The target was a PD-(D/E)XK nuclease superfamily protein from Bacteroidota, possibly a single domain of it.

Target sequence: MKSNLKTIDDAFIVHYRKLLEIQKNVFRECKEYNFDLNSNEITQAIHDRMSAFWDFHVYNAKQILDRRINTGGADFFTETCLLFLKAYFEQKYNVIVTSEKSLLKKGNSMRPDISIWTEGYGEVLAVIELKVNDGWKGKNIMAHLRDREEKIKILYPNSYFGVIAFWNFFDESDLNLDWRNKYIGLYRYDRHDRHEKTNGYVEDIMKSIELTLPAYLSKEKETVAV

The binder was a 120-residue nanobody, numbered sequentially rather than by an antibody scheme.

Starting design: QVQLQESGGGLVQPGGSLRLSCAASGSLENLLALGWYRQAPGKQREQVATINIFGIIQYADSVKGRFTISRDNAKNTVYLQMNSLKPEDTAVYYCNALELDGDGDYESSWGQGTQVTVSS

Predicted complex (target, then binder):
Amino acid sequence: MKSNLKTIDDAFIVHYRKLLEIQKNVFRECKEYNFDLNSNEITQAIHDRMSAFWDFHVYNAKQILDRRINTGGADFFTETCLLFLKAYFEQKYNVIVTSEKSLLKKGNSMRPDISIWTEGYGEVLAVIELKVNDGWKGKNIMAHLRDREEKIKILYPNSYFGVIAFWNFFDESDLNLDWRNKYIGLYRYDRHDRHEKTNGYVEDIMKSIELTLPAYLSKEKETVAV
Amino acid sequence: QVQLQESGGGLVQPGGSLRLSCAASGSLENLLALGWYRQAPGKQREQVATINIFGIIQYADSVKGRFTISRDNAKNTVYLQMNSLKPEDTAVYYCNALELDGDGDYESSWGQGTQVTVSS
């Protein structure tokens, strides 16, 4: 039927390159979409993207290639979260949402997974850490997070600090200590081929960030005359 | 590394004043903030006042209006003016420097501490 390798493989290359155009269109539409932070629609969209990612990679690895893989998707998870947070906050506020941006110009300063800034990168408004692996397991995680937030707030006292973890390592009793809107995990930790969802909602973190943002940053210019 | 030397502690009566000094020396290129923490017997160390490289000052709620932090950039010295002192201000006061370390994290350096005692 097909006479050479290029002809056999061309369909994959064409479809893979289409993902860029699809992502451009999704981002453009999300920037005009009226998100409802009182729903769970963003968290569900993140779950749906991760499910599709795992369906491809688990099926390809196990069924086609006979490859054992236990992990993957850290960059995909980060970019998925960044897509929706960037679309939402840059739509509604005069802010820049970015990833891996150094908090200081000096040296090798801390580079959070996601940070929200005033225009021109003048001031840090929020830091959101994304944790994909289980490197947090067995640590005094809450003391560690408090220490990190305290140090960031020495430099940026009005900033928000929060964590979106892939695996939920946060004890439910710890979440009852008024940390619920700062630290969430999206999946119950299990054997890595099952991704059972939690009641952790990214929208709760996003609403908490909004409560800390200065009013001058709102983009509702026809209604913000002050 | 930053080296810190505190001075100015002592015994004072309620309502009195003290001024603490902390001189920073050594490699100051990675200094991000200077400040004062305190630790009373049997309690955790708590932030009292800090001043960062942007000039932003922060105070604990328990000392606002009574304590003033200032910095002499020429001497790399930070001061804590403590007025209207109360017995609950009794603690060891530590100078703290927040620095950028070689891995890009933020690390604290501490002085040896100076005792402040407020009693009649």

The site on the target combined a helical stretch (Arg148 and Lys151 through Leu155), the adjoining loop residues Tyr156 and Pro157, and a loop running from Leu103 to Met110. The nanobody met it with all three CDRs. Every structure and outcome here came from a model's prediction, not from an experiment.

## Candidate 1

Applied to the starting design, Tyr106→Gly + Ser108→Asn was predicted to be detrimental to binding. In CDR3, Tyr106 had hydrogen-bonded to target Ser109 and rested against target Met110, Lys151 and Leu155. Glycine kept only the backbone hydrogen bond to Lys151. The binder's Ser108 had just grazed that lysine, and its replacement made no lasting contact. Losing the ring was the likelier cause, though the mutations were not separated. The starting design remained the working design.

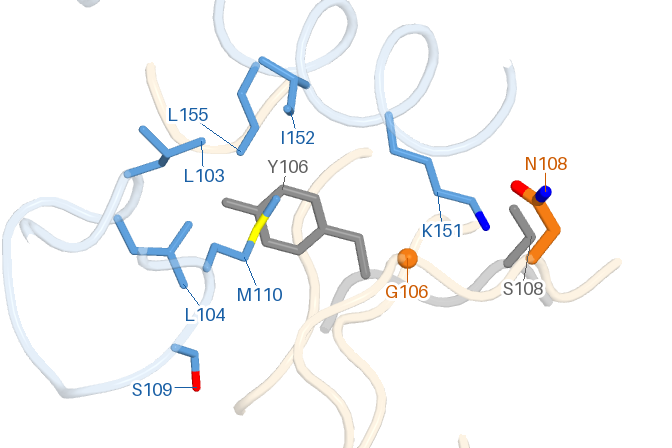
Tyr106→Gly + Ser108→Asn near target Ser109, Met110, Lys151 and Leu155, with old side chains gray, new ones orange and target residues blue. The close-ups each come from a single predicted structure, whose polar contacts are dashed; only those that persist from model to model count as bonds in the text.

## Candidate 2

For Ala33→Tyr, computed affinity was far lower than for the working design. Ala33, in CDR1, had only brushed target Ile154, and with tyrosine there the binder could not be placed reliably. The position probably lacked room for a ring. The mutation was dropped.

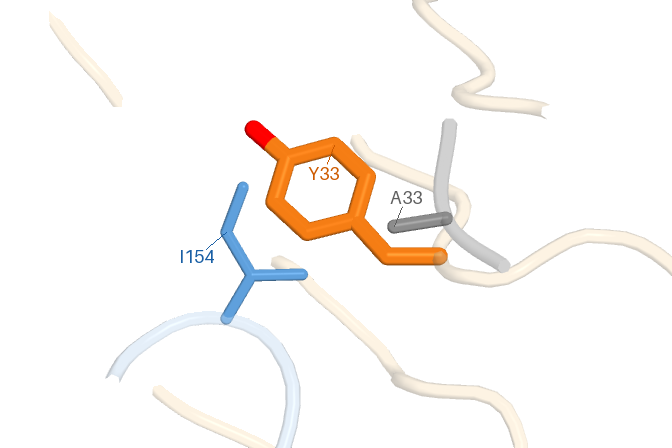
Ala33→Tyr beside target Ile154.

## Candidate 3

It seemed from the prediction that Phe54→Leu left affinity lower. The CDR2 phenylalanine had lain against target Leu104, Leu155 and Tyr156, whereas leucine missed Leu155. Binder Leu32 also lost its hydrophobic contacts, and binder Gln58 its bond to the target Ile154 backbone. Gains in CDR3, including a salt bridge from Asp105 to target Lys151, did not compensate. The broad ring apparently filled this patch better, and Phe54 stayed.

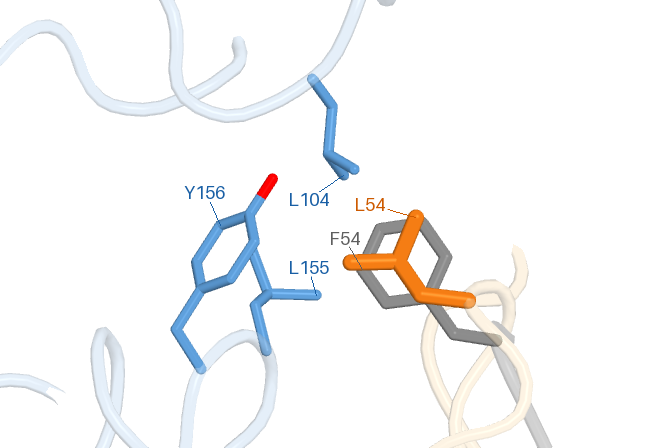
Phe54→Leu with target Leu104, Leu155 and Tyr156.

## Candidate 4

Predicted affinity for Asn30→Thr + Tyr106→Asn fell sharply, and no dependable binding geometry emerged. Asn30, in CDR1, had been marginal, just reaching target Lys106. The binder's Tyr106 had been central, and a small amide seemed a poor substitute among methionine, leucine and the aliphatic part of a lysine. The threonine's share was unknown, and neither mutation was kept.

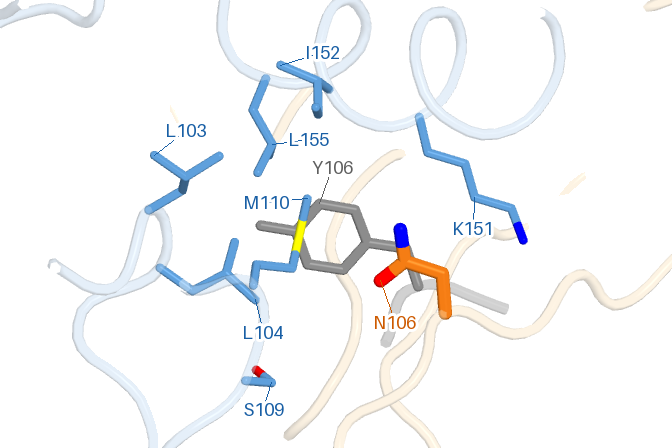
Tyr106→Asn with target Ser109, Met110, Lys151 and Leu155.

## Candidate 5

Applied to the working design, Leu100→Glu + Gly104→Val was predicted to be strongly detrimental. Both lay in CDR3. Leu100 had touched target Ser109, and glutamate also reached target Leu104 and Asn108. However, the backbone hydrogen bond between binder Gly104 and target Met110 vanished, and valine merely skimmed target Arg148. Hydrogen bonds from binder Glu29 to target Lys106 and from binder Tyr106 to target Ser109 went too. Valine may have restricted a backbone shape that glycine allowed, or the new charge may have been unwelcome. The pair was set aside.

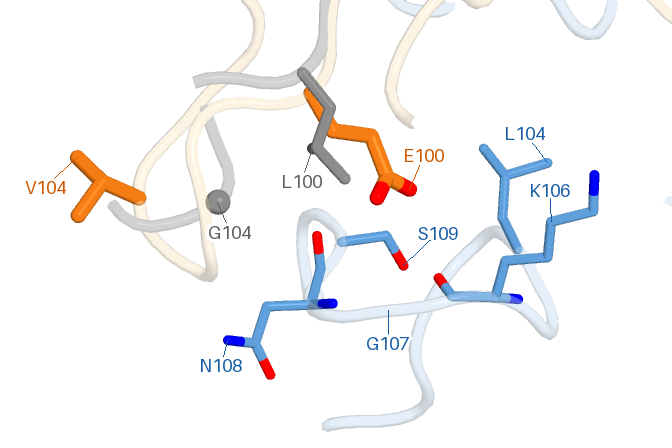
Leu100→Glu + Gly104→Val with target Leu104, Asn108 and Ser109.

## Candidate 6

For Asn30→Asp + Tyr106→Trp, computed affinity was higher than for the working design. Tryptophan retained the tyrosine's hydrogen bonds and nonpolar contacts while extending to target Leu103, Leu104 and Ile152. The larger indole thus bridged the target's loop and helix more fully. Asp30 made no persistent contact in this model. Elsewhere, binder Glu29 lost its bond to target Lys106, binder Leu32 lost target Leu155, and binder Phe54 lost target Leu104.

The contacts pointed to tryptophan as the source of the gain, but it was never tested alone. Both mutations entered the working design.

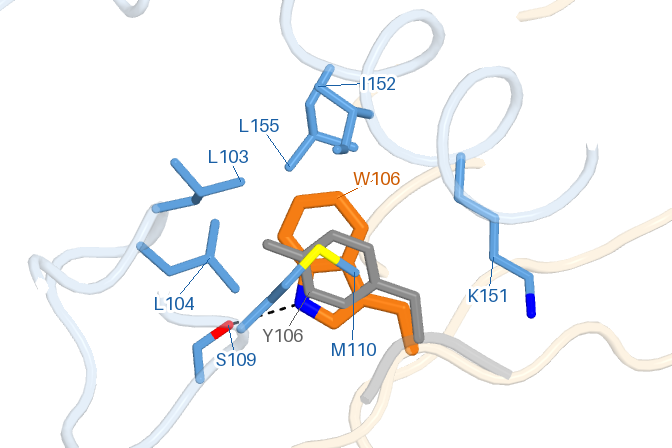
Tyr106→Trp among target Leu103, Leu104, Met110, Lys151, Ile152 and Leu155.

## Candidate 7

Leu32→Val appeared to leave predicted affinity lower. The shorter CDR1 side chain traded target Leu104 for Leu155, and binder Trp106 lost its hydrogen bond to target Ser109. Gains at binder Asn52, Leu100 and Gly104 did not offset this. Leucine's reach and shape may have helped seat the binder against the target loop, and it was retained.

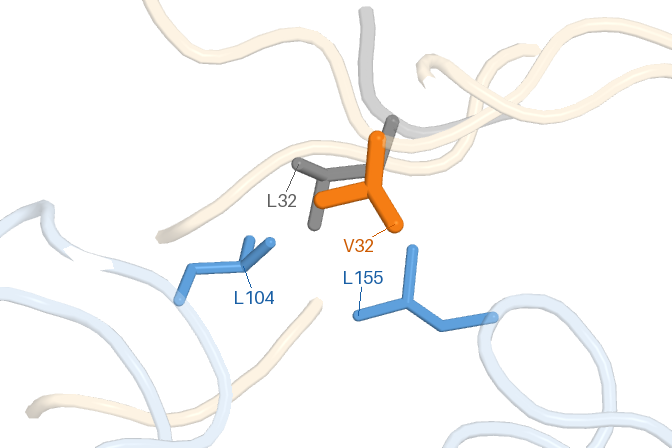
Leu32→Val with target Leu104 and Leu155.

## Candidate 8

Predicted affinity for Leu32→Ile + Ala33→Val dropped steeply. These CDR1 residues had faced target Leu104 and Ile154, respectively, but the variant gave no trustworthy complex. Both replacements stayed hydrophobic while adding a branch next to the backbone, which may have crowded a tight spot. Each position had already resisted a single change, so either could have been responsible. Both were discarded.

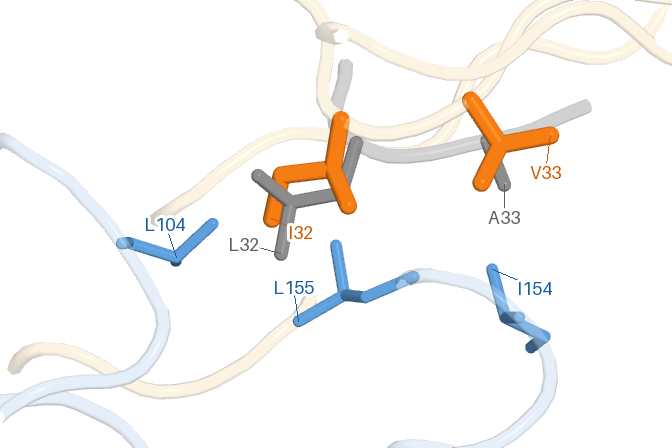
Leu32→Ile + Ala33→Val with target Leu104, Ile154 and Leu155.

## Candidate 9

Applied to the working design, Leu32→Met + Phe54→Gly was predicted to harm binding severely. The binder's placement became uncertain, leaving no new contacts to read. Glycine removed the ring that had covered target Leu155 and Tyr156, while methionine put a more flexible chain where leucine had met target Leu104. Loss of hydrophobic cover was a plausible explanation, though the two effects could not be separated. The working design stood.

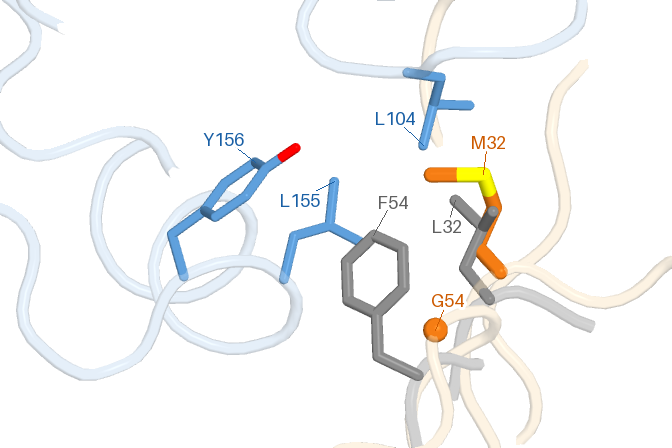
Leu32→Met + Phe54→Gly with target Leu104, Leu155 and Tyr156.

## Candidate 10

For Gln58→Arg, modelled affinity was below that of the working design. This CDR2 glutamine had hydrogen-bonded to the backbone of target Lys153 and Ile154. Arginine kept the contact with target Pro157 but lost those bonds, and a new contact between binder Asn52 and target Leu155 did not make up for them. A neutral amide of glutamine's length apparently suited the end of the helix better than a long cation near lysines. Gln58 stayed.

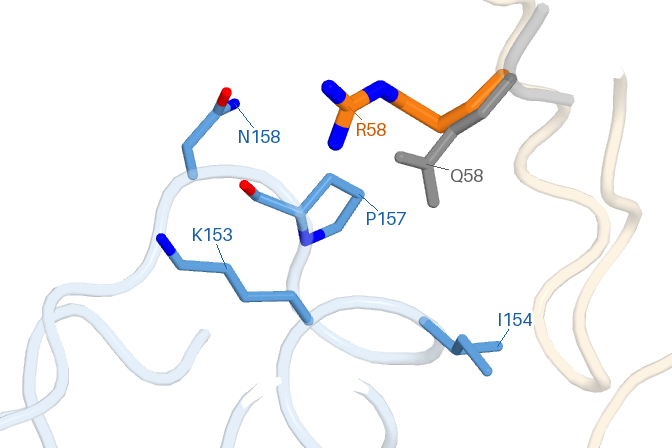
Gln58→Arg with target Lys153, Ile154 and Pro157.

## Candidate 11

The prediction suggested that Leu32→Met + Asn52→Tyr left affinity much lower, with no credible arrangement of the complex. Asn52, in CDR2, had hydrogen-bonded to the backbone of target Ile154 and Leu155, a close approach that a bulky ring probably could not reproduce. Methionine again replaced the leucine facing target Leu104 and may have contributed. Neither was carried forward.

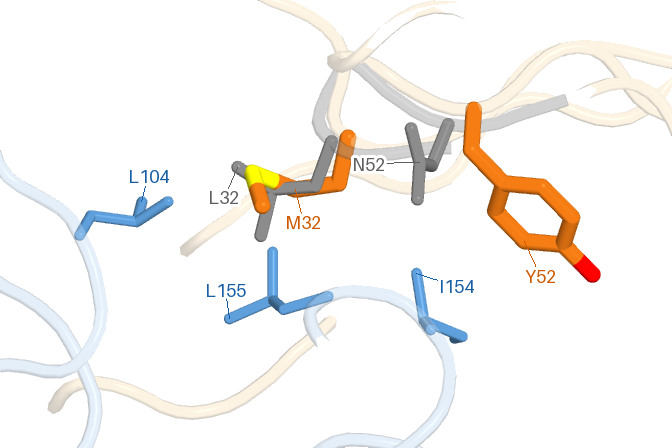
Leu32→Met + Asn52→Tyr with target Leu104, Ile154 and Leu155.

## Candidate 12

Predicted affinity for Phe54→Leu + Leu98→Pro went down greatly, and the model could not settle on a binding position. Leucine at binder position 54 had already been unfavorable alone, in the starting design. Proline additionally replaced the CDR3 side chain that leaned on target Lys151 and Ile154. Lacking a backbone NH, it may also have distorted the base of that loop. The pair was dropped.

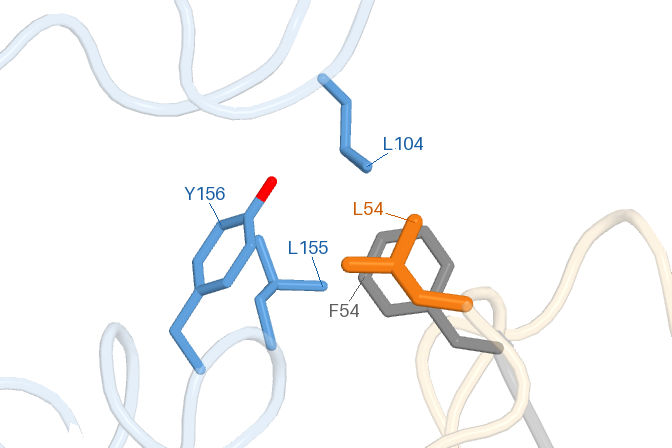
Phe54→Leu beside target Leu104, Leu155 and Tyr156.

## Candidate 13

Applied to the working design, Leu100→Tyr was predicted to weaken binding. Leu100 by then made only glancing contact with target Leu104 and Ser109. Tyrosine lay against target Asn108 and Ser109 and hydrogen-bonded to the Asn108 backbone. These added contacts did not explain the decline, although the ring may have been awkward to accommodate. It was not kept.

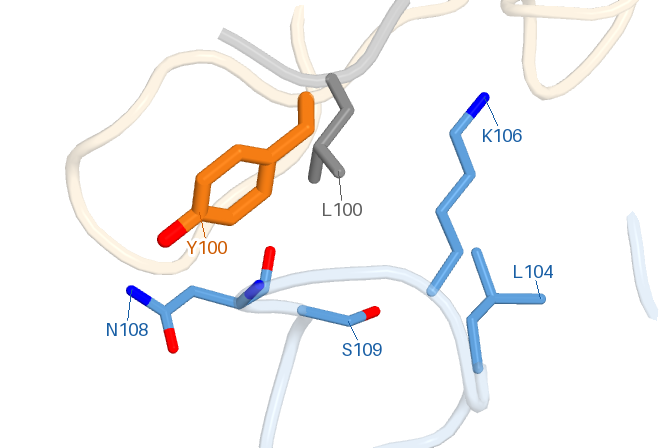
Leu100→Tyr with target Leu104, Asn108 and Ser109.

## Candidate 14

For Asn52→Leu + Ser108→Gln, computed affinity was far below the working design's, and no convincing complex formed. Leucine was close to asparagine in size, but its side chain could not hydrogen-bond to the backbone of target Ile154 and Leu155. Since binder Ser108 had scarcely met target Lys151, losing the CDR2 amide was the likelier, though unproven, cause. Both mutations were left behind.

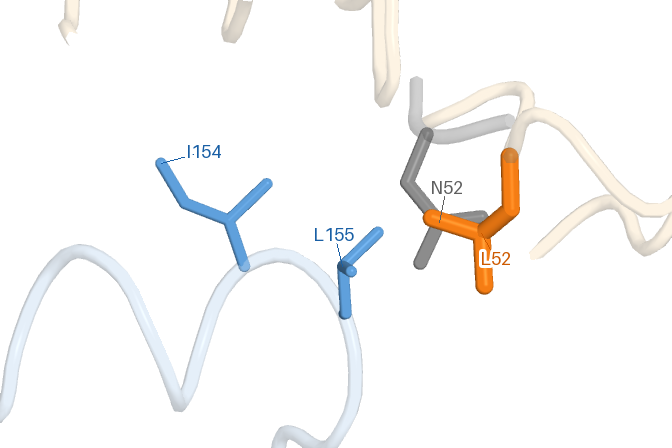
Asn52→Leu with target Ile154 and Leu155.

## Candidate 15

It seemed from the prediction that Leu100→Asn left affinity higher. Asparagine turned leucine's faint contacts with target Leu104 and Ser109 into steady ones and hydrogen-bonded to the target Asn108 backbone. Binder Asn52 also settled against target Leu155. Tyrosine had bonded to the same backbone without benefit, so that bond alone was not the explanation. A compact, neutral, polar side chain probably fitted this loop more comfortably. The mutation joined the working design.

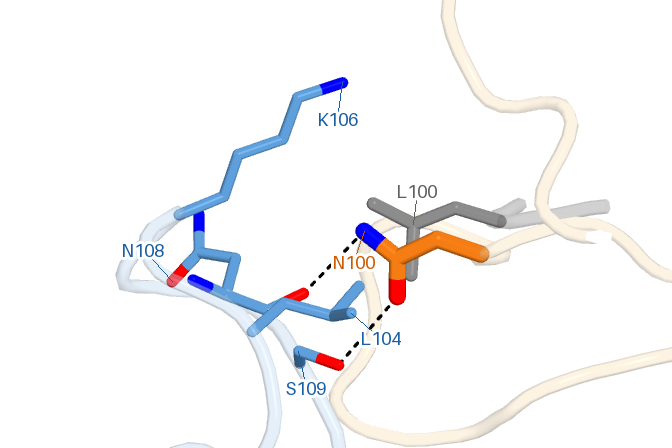
Leu100→Asn with target Leu104, Asn108 and Ser109.

## The final design

The best design overall carried Asn30→Asp + Leu100→Asn + Tyr106→Trp and was predicted to bind far better than the start.

Final sequence: QVQLQESGGGLVQPGGSLRLSCAASGSLEDLLALGWYRQAPGKQREQVATINIFGIIQYADSVKGRFTISRDNAKNTVYLQMNSLKPEDTAVYYCNALENDGDGDWESSWGQGTQVTVSS

Its interface was modelled with moderate confidence. Target Lys106 formed a hydrogen bond with the binder's Glu29 backbone and a salt bridge with binder Asp30. Neither had appeared in the model of candidate 6, so their importance remained uncertain.

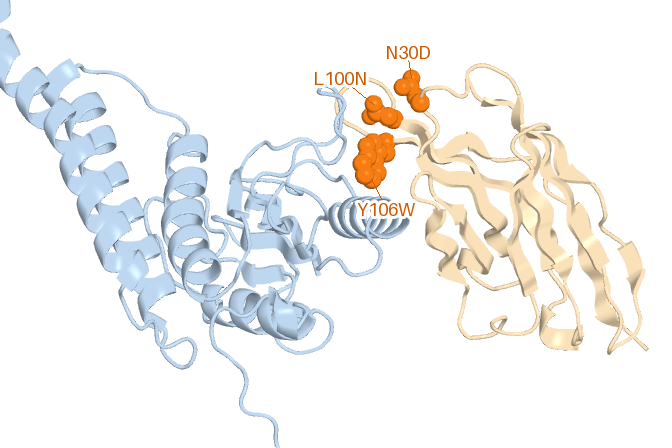
The whole final complex, with the target pale blue, the binder pale orange and side chains that differ from the start as orange spheres.

## What this target wanted

The predictions favored a large aromatic at binder position 106, with tryptophan spanning the hydrophobic surface between the target's Leu103–Met110 loop and its helix. Around it, they favored binder Leu32 against target Leu104 and binder Phe54 over target Leu155 and Tyr156. Binder Leu98 sat against target Lys151 and Ile154, and binder Ile56, never varied, against target Pro157.

Where the target offered backbone, the predictions favored neutral amides on the binder: Asn52 and Gln58 at the end of the helix, and Asn100 beside target Asn108. An acidic binder residue at position 30, near target Lys106, was compatible but not shown to help by itself.

The clearest things to avoid in the binder were a smaller side chain at 32 or 54, a bulky ring at 33 or 100, and arginine at 58. On weaker evidence from paired mutations, the predictions also disfavored shrinking residue 106, replacing Asn52 or Gly104, and putting proline at 98.